# Editing an antibody Fv against a halobacterial DUF3006 protein

The starting design was an antibody Fv, with an acid-rich CDR-H3 and CDR-L1, for which the model found no convincing placement on its target, a DUF3006 family protein from Halobacteria. All structures and binding outcomes here were predicted, and none was measured in an assay.

Target: MPETYTAVLDRFEESTAVLLLEQDGEQVEEMNVARDMLPRAGRHQDAIFELEISDETVSLRYREQDTEQRRTDAQSRFDRLSTELPDERSGTE

Starting design: VH: QVQLQQSGAEVMKPGASVKISCKGTGYESDDYYDEWVKQRPGHGLERIGEIVENNLFMNYNEKFRGKATFTADKSSKTAYMQLSSLTSEDSAVYYCARVGQDDDEEIYWGQGTSVTVSS VL: DVLMTQTPLSLPVSLGDQASISCRSSQSLKDDDDDNELEWYLQKPGQSPKLLIYKDDNLASGVPDRFSGSGSGTDFTLKISRVEAEDLGVYYCFQDYHTEETFGGGTKLEIK

This is the structural model for those sequences.
């Protein structure tokens, strides 16, 4: 059976993308892949991929909905923290 | 000069499998990946997915998961696509396209392979 | 999936005419570098597709300068300043920014 991971794009180093492999929400490995192996919409920091590894092949699938969901969850968490604190730090300009 | 030669036309029965090859010549670099494209009359062009020959990475359009299977032989510069459980909706011309890594304009197309599924 | 809508479906012309082909995407194709990830292909009768334009407005190698592309986010146009017989065929736009990558339905450029 193939091994599956959630992979999160951390950064680019020139033409190399550094993916952080996660299990149970914790980083367990790093993996480098060529930039061009990523779909264009997923060539940005925090993009989420499903990684499948078998004896003979590696496949990546960009998870656009999961990427947007994690972004939305982070924003919601930030909004709740701002509401619990005095507004002088969240300020309106 | 880069050239892609695809395998010849196939006439298949429903439920069979077919394997299409795409062989490249005229270059020495390994910095390419392959895309596969389906063209049915009246339906235009439809991307099936991609495989990176030198690393055997593959991504499938979700519509084609379980239908198409990509493989490659790096030493012969040949990519393959197998179509399984053929139905009449699989009757089409299939193209391979070999795309240069890190070069948006470098793309070469095979001549196409006609697959006809008849009862 | 991102819907790519091309108009017109058929564009009859005389040789020497100007031609304009439209492609509209259901989502923005502008990436983080402000590039529009849209390509134009020509498929001549009996031939495989050929890349004409990448990233909205860049001519591929060997493509005559009578072809030009322009656009903004979701609305894109391919123009041919003076149609020649070798330009006849079906034109496809293609987006490779969003998964799943998709083609437009095609525009057939043909002689009146």
């Amino acid at each position: 059976m193939p091994e599956t991971y959630t992979a999160v794009l951390d950064r680019f180093e020139e033409s190399t993308a550094v993916l952080l492999l996660e299990q149970d929400g914790e980083q367990v490995e790093e993996m480098n892949v060529a930039r061009d192996m990523l779909p264009r919409a997923g060539r940005h920091q925090d993009a989420i991929f499903e990684l499948e590894i078998s004896d003979e092949t590696v496949s990546l699938r960009y998870r656009e909905q999961d990427t947007e969901q994690r972004r939305t969850d982070a924003q919601s968490r930030f909004d709740r923290l701002s509401t619990e604190l005095p507004d002088e730090r969240s300020g309106t300009e | 000069q880069v050239q892609l030669q695809q395998s010849g036309a196939e006439v298949m029965k429903p439920g069979a499998s077919v394997k299409i090859s795409c062989k490249g010549t005229g270059y020495e670099s390994d910095d390419y990946y392959d895309e596969w494209v389906k063209q049915r009359p009246g339906h235009g062009l439809e991307r099936i997915g991609e495989i990176v020959e030198n690393n055997l990475f593959m991504n499938y359009n979700e519509k084609f998961r379980g239908k198409a299977t990509f493989t490659a032989d790096k030493s012969s510069k040949t990519a393959y696509m197998q179509l399984s459980s053929l139905t009449s909706e699989d009757s089409a011309v299939y193209y391979c396209a070999r795309v240069g890594q890190d070069d948006d304009e470098e793309i070469y197309w095979g001549q196409g392979t006609s697959v006809t599924v008849s009862s | 999936d991102v819907l790519m809508t091309q108009t017109p479906l058929s564009l009859p012309v005389s040789l020497g005419d100007q031609a304009s082909i439209s492609c509209r995407s259901s989502q923005s194709l502008k990436d983080d570098d402000d590039d529009n990830e849209l390509e134009w292909y020509l498929q001549k009768p009996g031939q495989s597709p050929k890349l004409l334009i990448y990233k909205d407005d860049n001519l591929a190698s060997g493509v005559p300068d009578r072809f030009s592309g322009s656009g903004s986010g979701t609305d894109f146009t391919l123009k041919i300043s003076r149609v020649e017989a070798e330009d006849l065929g079906v034109y496809y736009c293609f987006q490779d920014y969003h998964t799943e990558e998709t083609f437009g339905g095609g525009t057939k450029l043909e002689i009146k």

Residues are numbered sequentially along each chain, not by an antibody numbering scheme. Each mutant was built on the best design so far, the working design, and compared with it.

## The heavy-chain loops

The first mutant carried heavy D103→I, in CDR-H3, where the aspartate had no assignable partner. The edit was computed to be neutral and was not kept. Trading a charge for a hydrophobic side chain here left the placement just as uncertain.

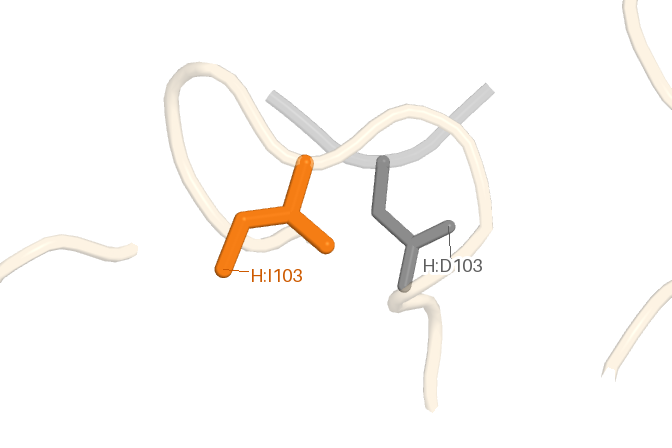
Heavy D103→I, with the old side chain in gray and the new one in orange; target residues, blue in these close-ups, are too distant to appear here. Dashes in these pictures mark polar contacts in a single prediction; the text follows the consensus of the predictions, so the two can differ.

Heavy M58→V, in CDR-H2, replaced a methionine that likewise had no defined contacts. This was computed to be favorable, and the mutant became the working design. The Fv now had a credible pose, with the valine lying against target T57 and S59 and its backbone hydrogen-bonded to the backbones of target V58 and L60. That pattern resembles the pairing of β-strands. Valine, being β-branched, favors an extended backbone and may have helped CDR-H2 line up along the target strand.

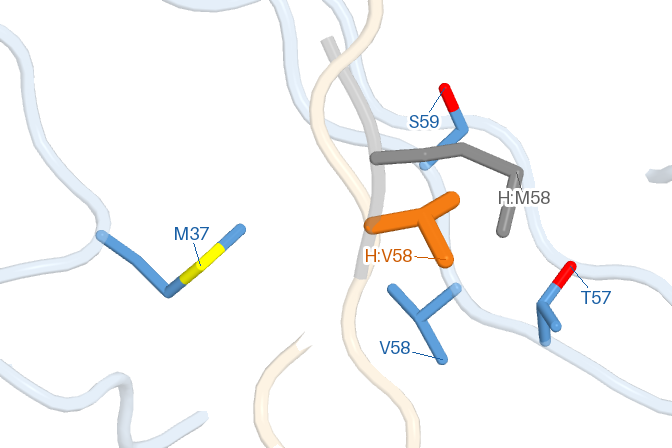
Heavy M58→V beside target M37, T57, V58 and S59.

Next door, heavy F57→I changed a ring that rested on a hydrophobic patch formed by target M31, V33, M37 and V58. The result was computed to be neutral, so phenylalanine stayed. Isoleucine only grazed target M37, V58 and L60, which suggested that a smaller nonpolar group could serve even with looser packing.

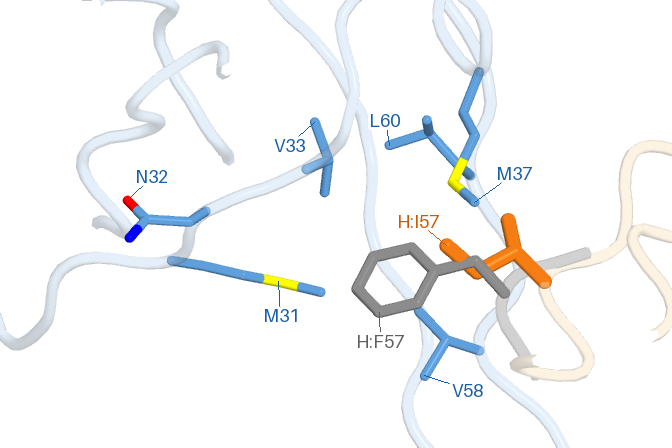
Heavy F57→I among target M31, N32, V33, M37, V58 and L60.

## CDR-H3 and the target surface around D36

Heavy D102→E lengthened an aspartate that made a backbone hydrogen bond to target D36 while sitting close to its like charge. The mutant was computed to be no better or worse. Glutamate kept only a glancing contact with D36, so the lost bond and the eased repulsion may have offset each other.

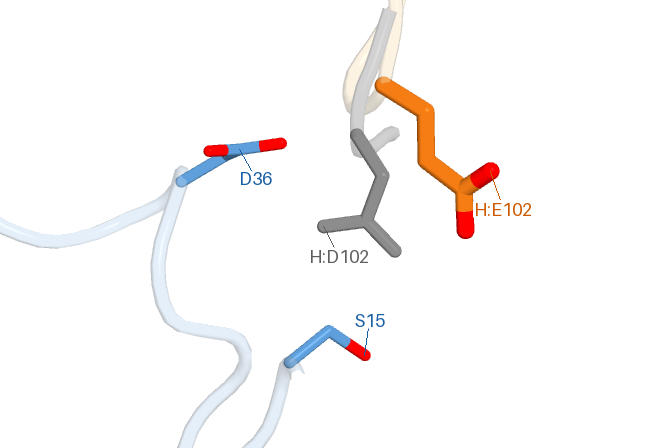
Heavy D102→E near target S15 and D36.

Heavy G100→Y put a large ring in place of a glycine that just brushed target D36. This too was computed to be neutral. The tyrosine found no lasting partner. Elsewhere, heavy R65 gained a salt bridge to target E50, heavy D102 moved clear of the charge on target D36, and heavy D104 lost its salt bridge to target R40. The contacts seem to have been reshuffled without net gain.

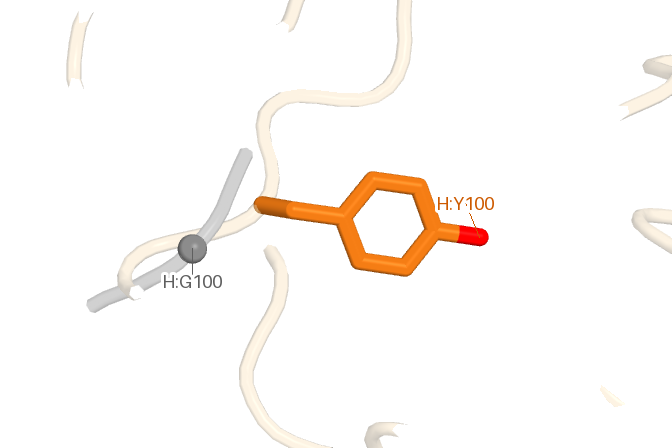
Heavy G100→Y, with no target residue near enough to draw.

Heavy D104→E altered the aspartate that paired with target R40 and also lay near the negative charge of target D36. No real change was computed. Glutamate preserved the salt bridge and avoided the close approach to D36, so either acid appeared adequate. None of these CDR-H3 edits was retained.

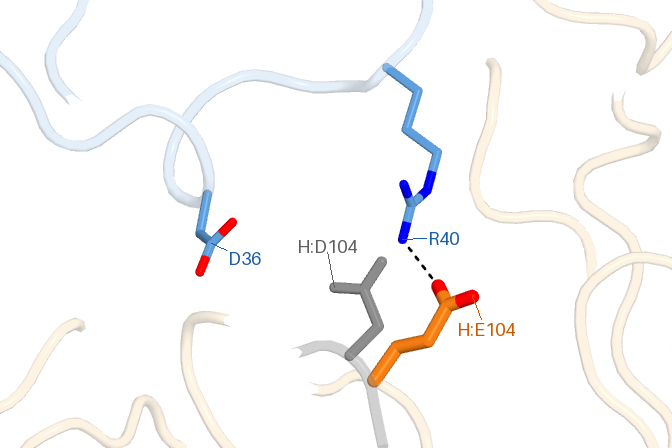
Heavy D104→E with target D36 and R40.

## CDR-H2, CDR-L3 and the target's strands and loops

The next mutant combined heavy N59→M / light D96→R. The asparagine, in CDR-H2, had hydrogen-bonded to the backbone of target L60, and the aspartate, in CDR-L3, had formed a salt bridge with target R40. The pair was computed to be favorable, and both edits entered the working design.

Methionine settled against target M37, P39 and L60, while the new arginine lay along target R40 despite their shared charge. Heavy F57 now reached target L60, and heavy R65 exchanged a salt bridge with target E52 for a hydrogen bond to target S59. Light K55 also left the vicinity of target R40, easing a repulsion. More nonpolar burial was a plausible source of the gain, but this mutant could not divide the credit between its edits.

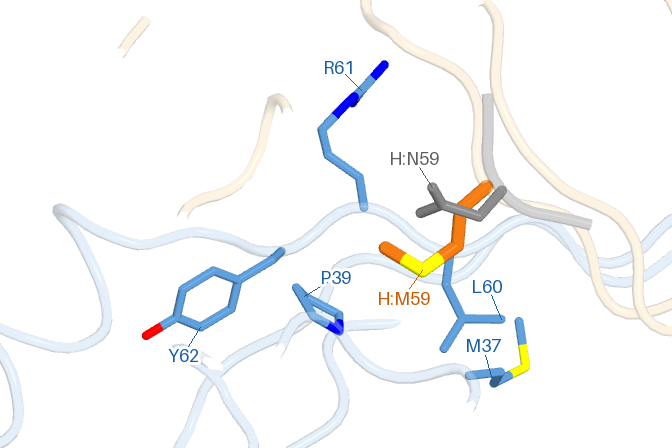
Heavy N59→M with target M37, P39, L60, R61 and Y62.

In heavy L56→V / heavy D102→E, the leucine had leaned on target T57 and shared a backbone hydrogen bond with target V58, and the aspartate still had its backbone bond and like-charge approach to target D36. Together the edits were computed to be neutral, and neither was kept. Valine held the backbone bond but lost the packing on target T57, as did heavy V58, and the glutamate only skimmed D36. Close packing on that threonine appeared dispensable.

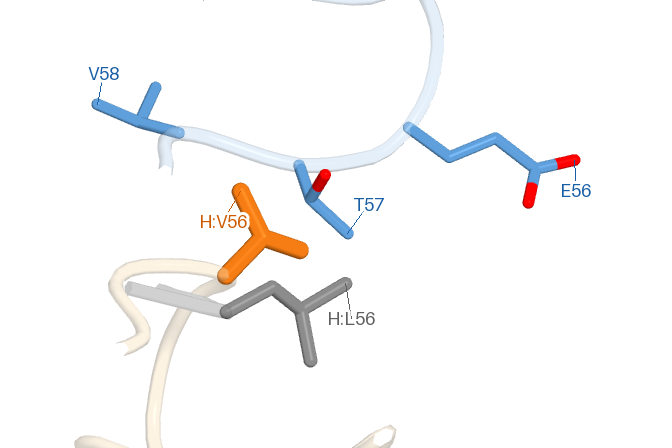
Heavy L56→V next to target E56, T57 and V58.

Heavy L56→V / heavy V58→D changed both residues that lay against target T57 and paired with the strand's backbone, the valine also touching target S59. This mutant was computed to be strongly unfavorable and was discarded. The model could no longer place the Fv reliably. Since heavy L56→V had been tolerated in the previous pair, the aspartate was the likelier cause. It is a poor strand former, and its charge would be costly to shield from water beside paired backbones.

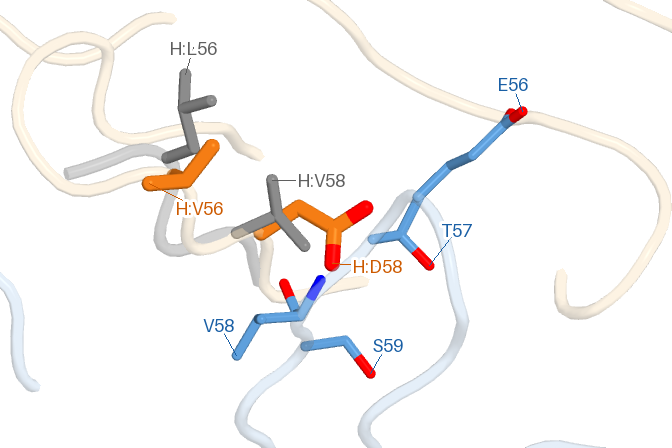
Heavy L56→V / heavy V58→D alongside target E56, T57, V58 and S59.

Heavy F57→W enlarged the ring that by now touched target M31, V33, M37, V58 and L60. The computed effect was neutral, and the working design stood. Tryptophan kept those partners and also reached target L19 and L51. The patch apparently had room for more bulk, though the contacts do not explain why the extra reach earned nothing.

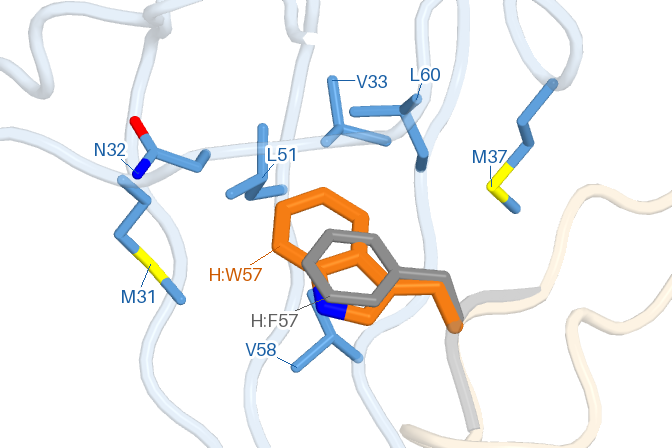
Heavy F57→W among target M31, N32, V33, M37, L51, V58 and L60.

Heavy L56→E introduced a charge where leucine had met target T57 and bonded to the backbone of target V58. It was computed to make little difference and was not adopted. Glutamate made only faint contact with target E56, T57 and V58, and the backbone bond was no longer evident. This position probably lay at the rim of the interface, where a charge could remain in water.

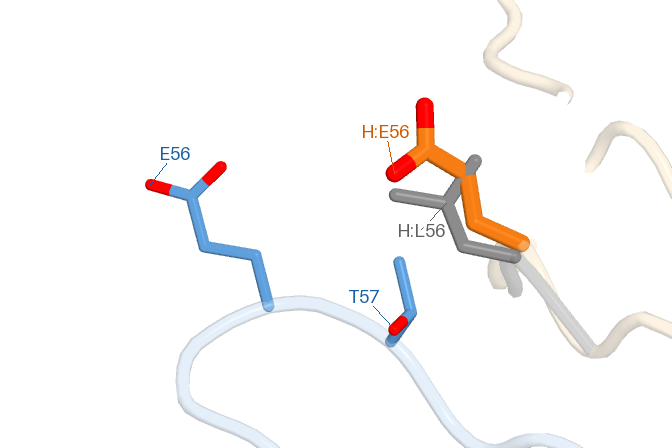
Heavy L56→E near target E56 and T57.

Heavy F57→D put an acid in place of the ring lying on target M31, V33, M37, V58 and L60. The edit was computed to be very unfavorable and was dropped, with no trustworthy pose remaining. Isoleucine, phenylalanine and tryptophan had all been accepted here, so the requirement seemed to be nonpolar character more than a particular shape. A short carboxylate would cover little of the patch and lose its hydration without finding a partner.

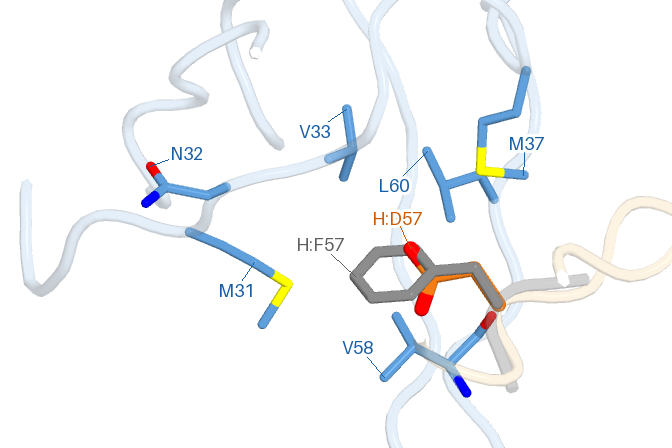
Heavy F57→D, laid onto the earlier design's pose, with target M31, N32, V33, M37, V58 and L60.

Heavy V52→W, also in CDR-H2, replaced a small side chain that touched target M37. The change was computed to be strongly favorable, and this mutant took over as the working design. Tryptophan lay across both D36 and M37 on the target's short helix. Heavy M59 gave up its contact with target M37, and heavy D102 lost its backbone bond to target D36. The broad indole probably covered the helix surface well enough to outweigh both losses.

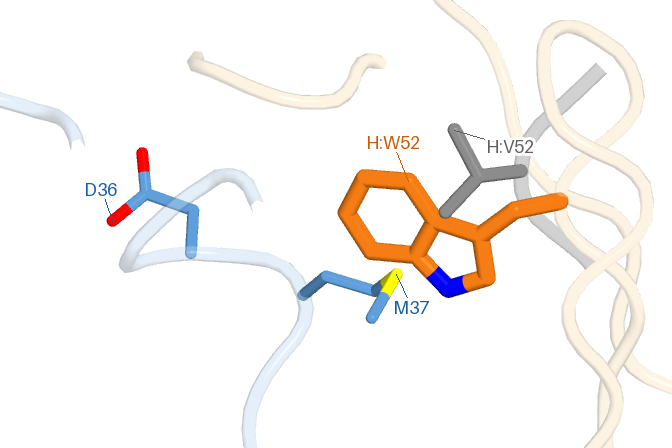
Heavy V52→W against target D36 and M37.

Heavy M59→N restored the original residue where methionine now contacted target P39 and L60. The reversion was computed to be unfavorable by a wide margin, so methionine remained. Asparagine recovered its hydrogen bond to the backbone of target L60, and heavy D102 regained its bond to target D36. However, the nonpolar packing was gone, along with the packing of heavy E62 on target R61 and the bond from heavy R65 to target S59.

This isolated the methionine as important, at least alongside heavy W52, probably because it covered P39 and L60 and steadied the neighboring framework contacts. The contribution of light R96 remained unknown.

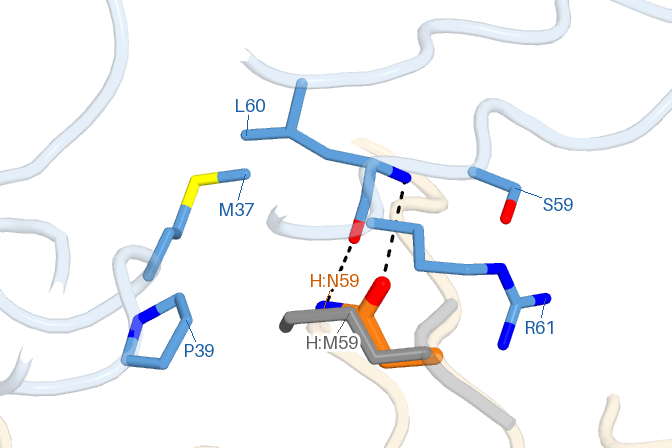
Heavy M59→N with target M37, P39, S59, L60 and R61.

## Around the target's D36–A41 stretch

Heavy N55→E changed a CDR-H2 asparagine in slight contact with target M37. It was computed to be neutral and was set aside. The glutamate had no persistent target contact, as would fit a side chain facing solvent.

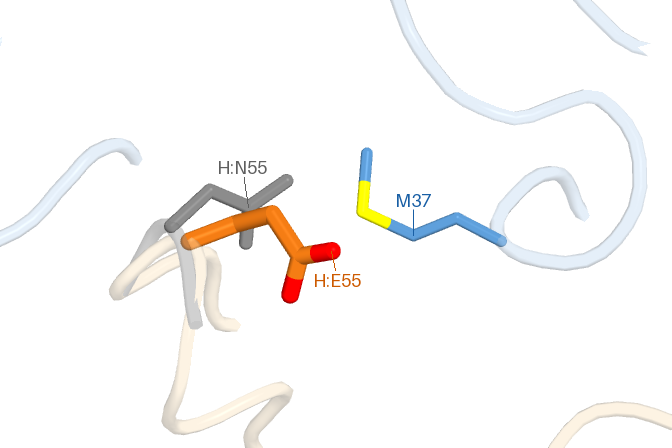
Heavy N55→E near target M37.

Heavy Q101→S shortened a CDR-H3 glutamine that only just reached target D36. The computed outcome was essentially unchanged, and glutamine stayed. Serine made the same marginal contact, suggesting that little depended on side-chain length here.

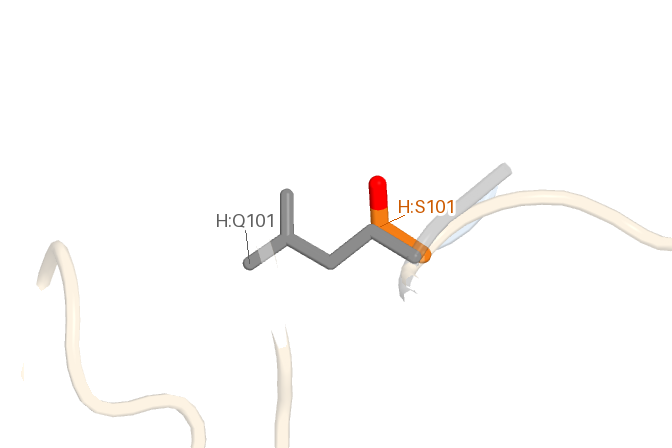
Heavy Q101→S, with no target residue within drawing range.

Light Y97→W, in CDR-L3, replaced a tyrosine that rested on target R40 and A41 and made a backbone hydrogen bond with A41. This was computed to be neither favorable nor unfavorable, and it was not carried forward. Tryptophan kept the packing but lost the bond, while heavy R65 gained contact with target R61. Either aromatic seemed able to cover this loop.

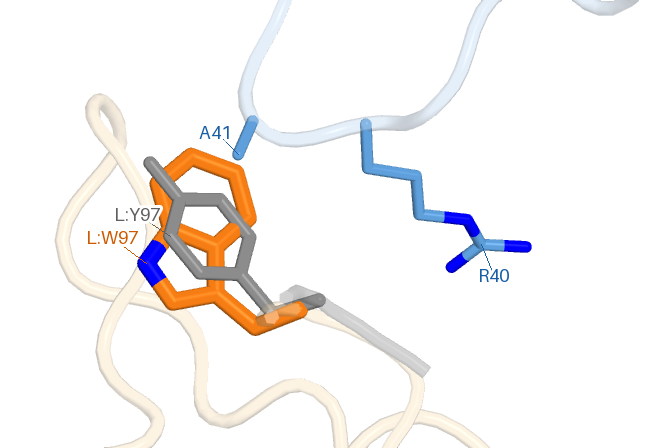
Light Y97→W against target R40 and A41.

## The whole interface

The best design carried heavy V52→W / heavy M58→V / heavy N59→M / light D96→R. It was computed to be far more favorable than the start, and its interface was predicted with confidence.

Final design: VH: QVQLQQSGAEVMKPGASVKISCKGTGYESDDYYDEWVKQRPGHGLERIGEIWENNLFVMYNEKFRGKATFTADKSSKTAYMQLSSLTSEDSAVYYCARVGQDDDEEIYWGQGTSVTVSS VL: DVLMTQTPLSLPVSLGDQASISCRSSQSLKDDDDDNELEWYLQKPGQSPKLLIYKDDNLASGVPDRFSGSGSGTDFTLKISRVEAEDLGVYYCFQRYHTEETFGGGTKLEIK

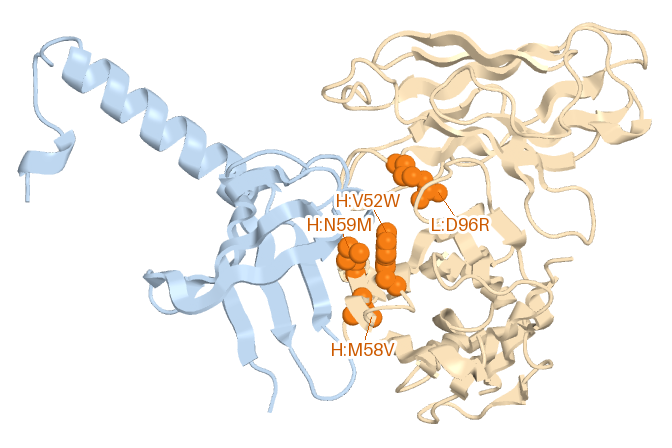
The final complex, with the target in pale blue, the Fv in pale orange and the side chains that differ from the start as orange spheres.

Against this target, the predictions favored an interface carried by CDR-H2, its backbone paired with the target strand at V58 and L60 and its nonpolar side chains covering the adjacent surface. Heavy 58 did best with a strand-forming valine. Heavy 57 needed a hydrophobic group for the patch of target M31, V33, M37, V58 and L60, with latitude in size. Heavy 52 favored a broad tryptophan over target D36 and M37, and heavy 59 a methionine against target P39 and L60.

Around that core, heavy D104 and light E37 formed salt bridges with target R40, light R96 lay beside it, and an aromatic at light 97 covered target R40 and A41. In the framework, heavy E62 paired with target R61 and heavy R65 bonded to target S59. The edits tried in CDR-H3 and at heavy 55 made little difference, and heavy 56 tolerated even a charge. What the predictions argued against was a short polar or acidic side chain in the core: aspartate at heavy 57 and probably at heavy 58, or asparagine at heavy 59, even though it supplied a hydrogen bond.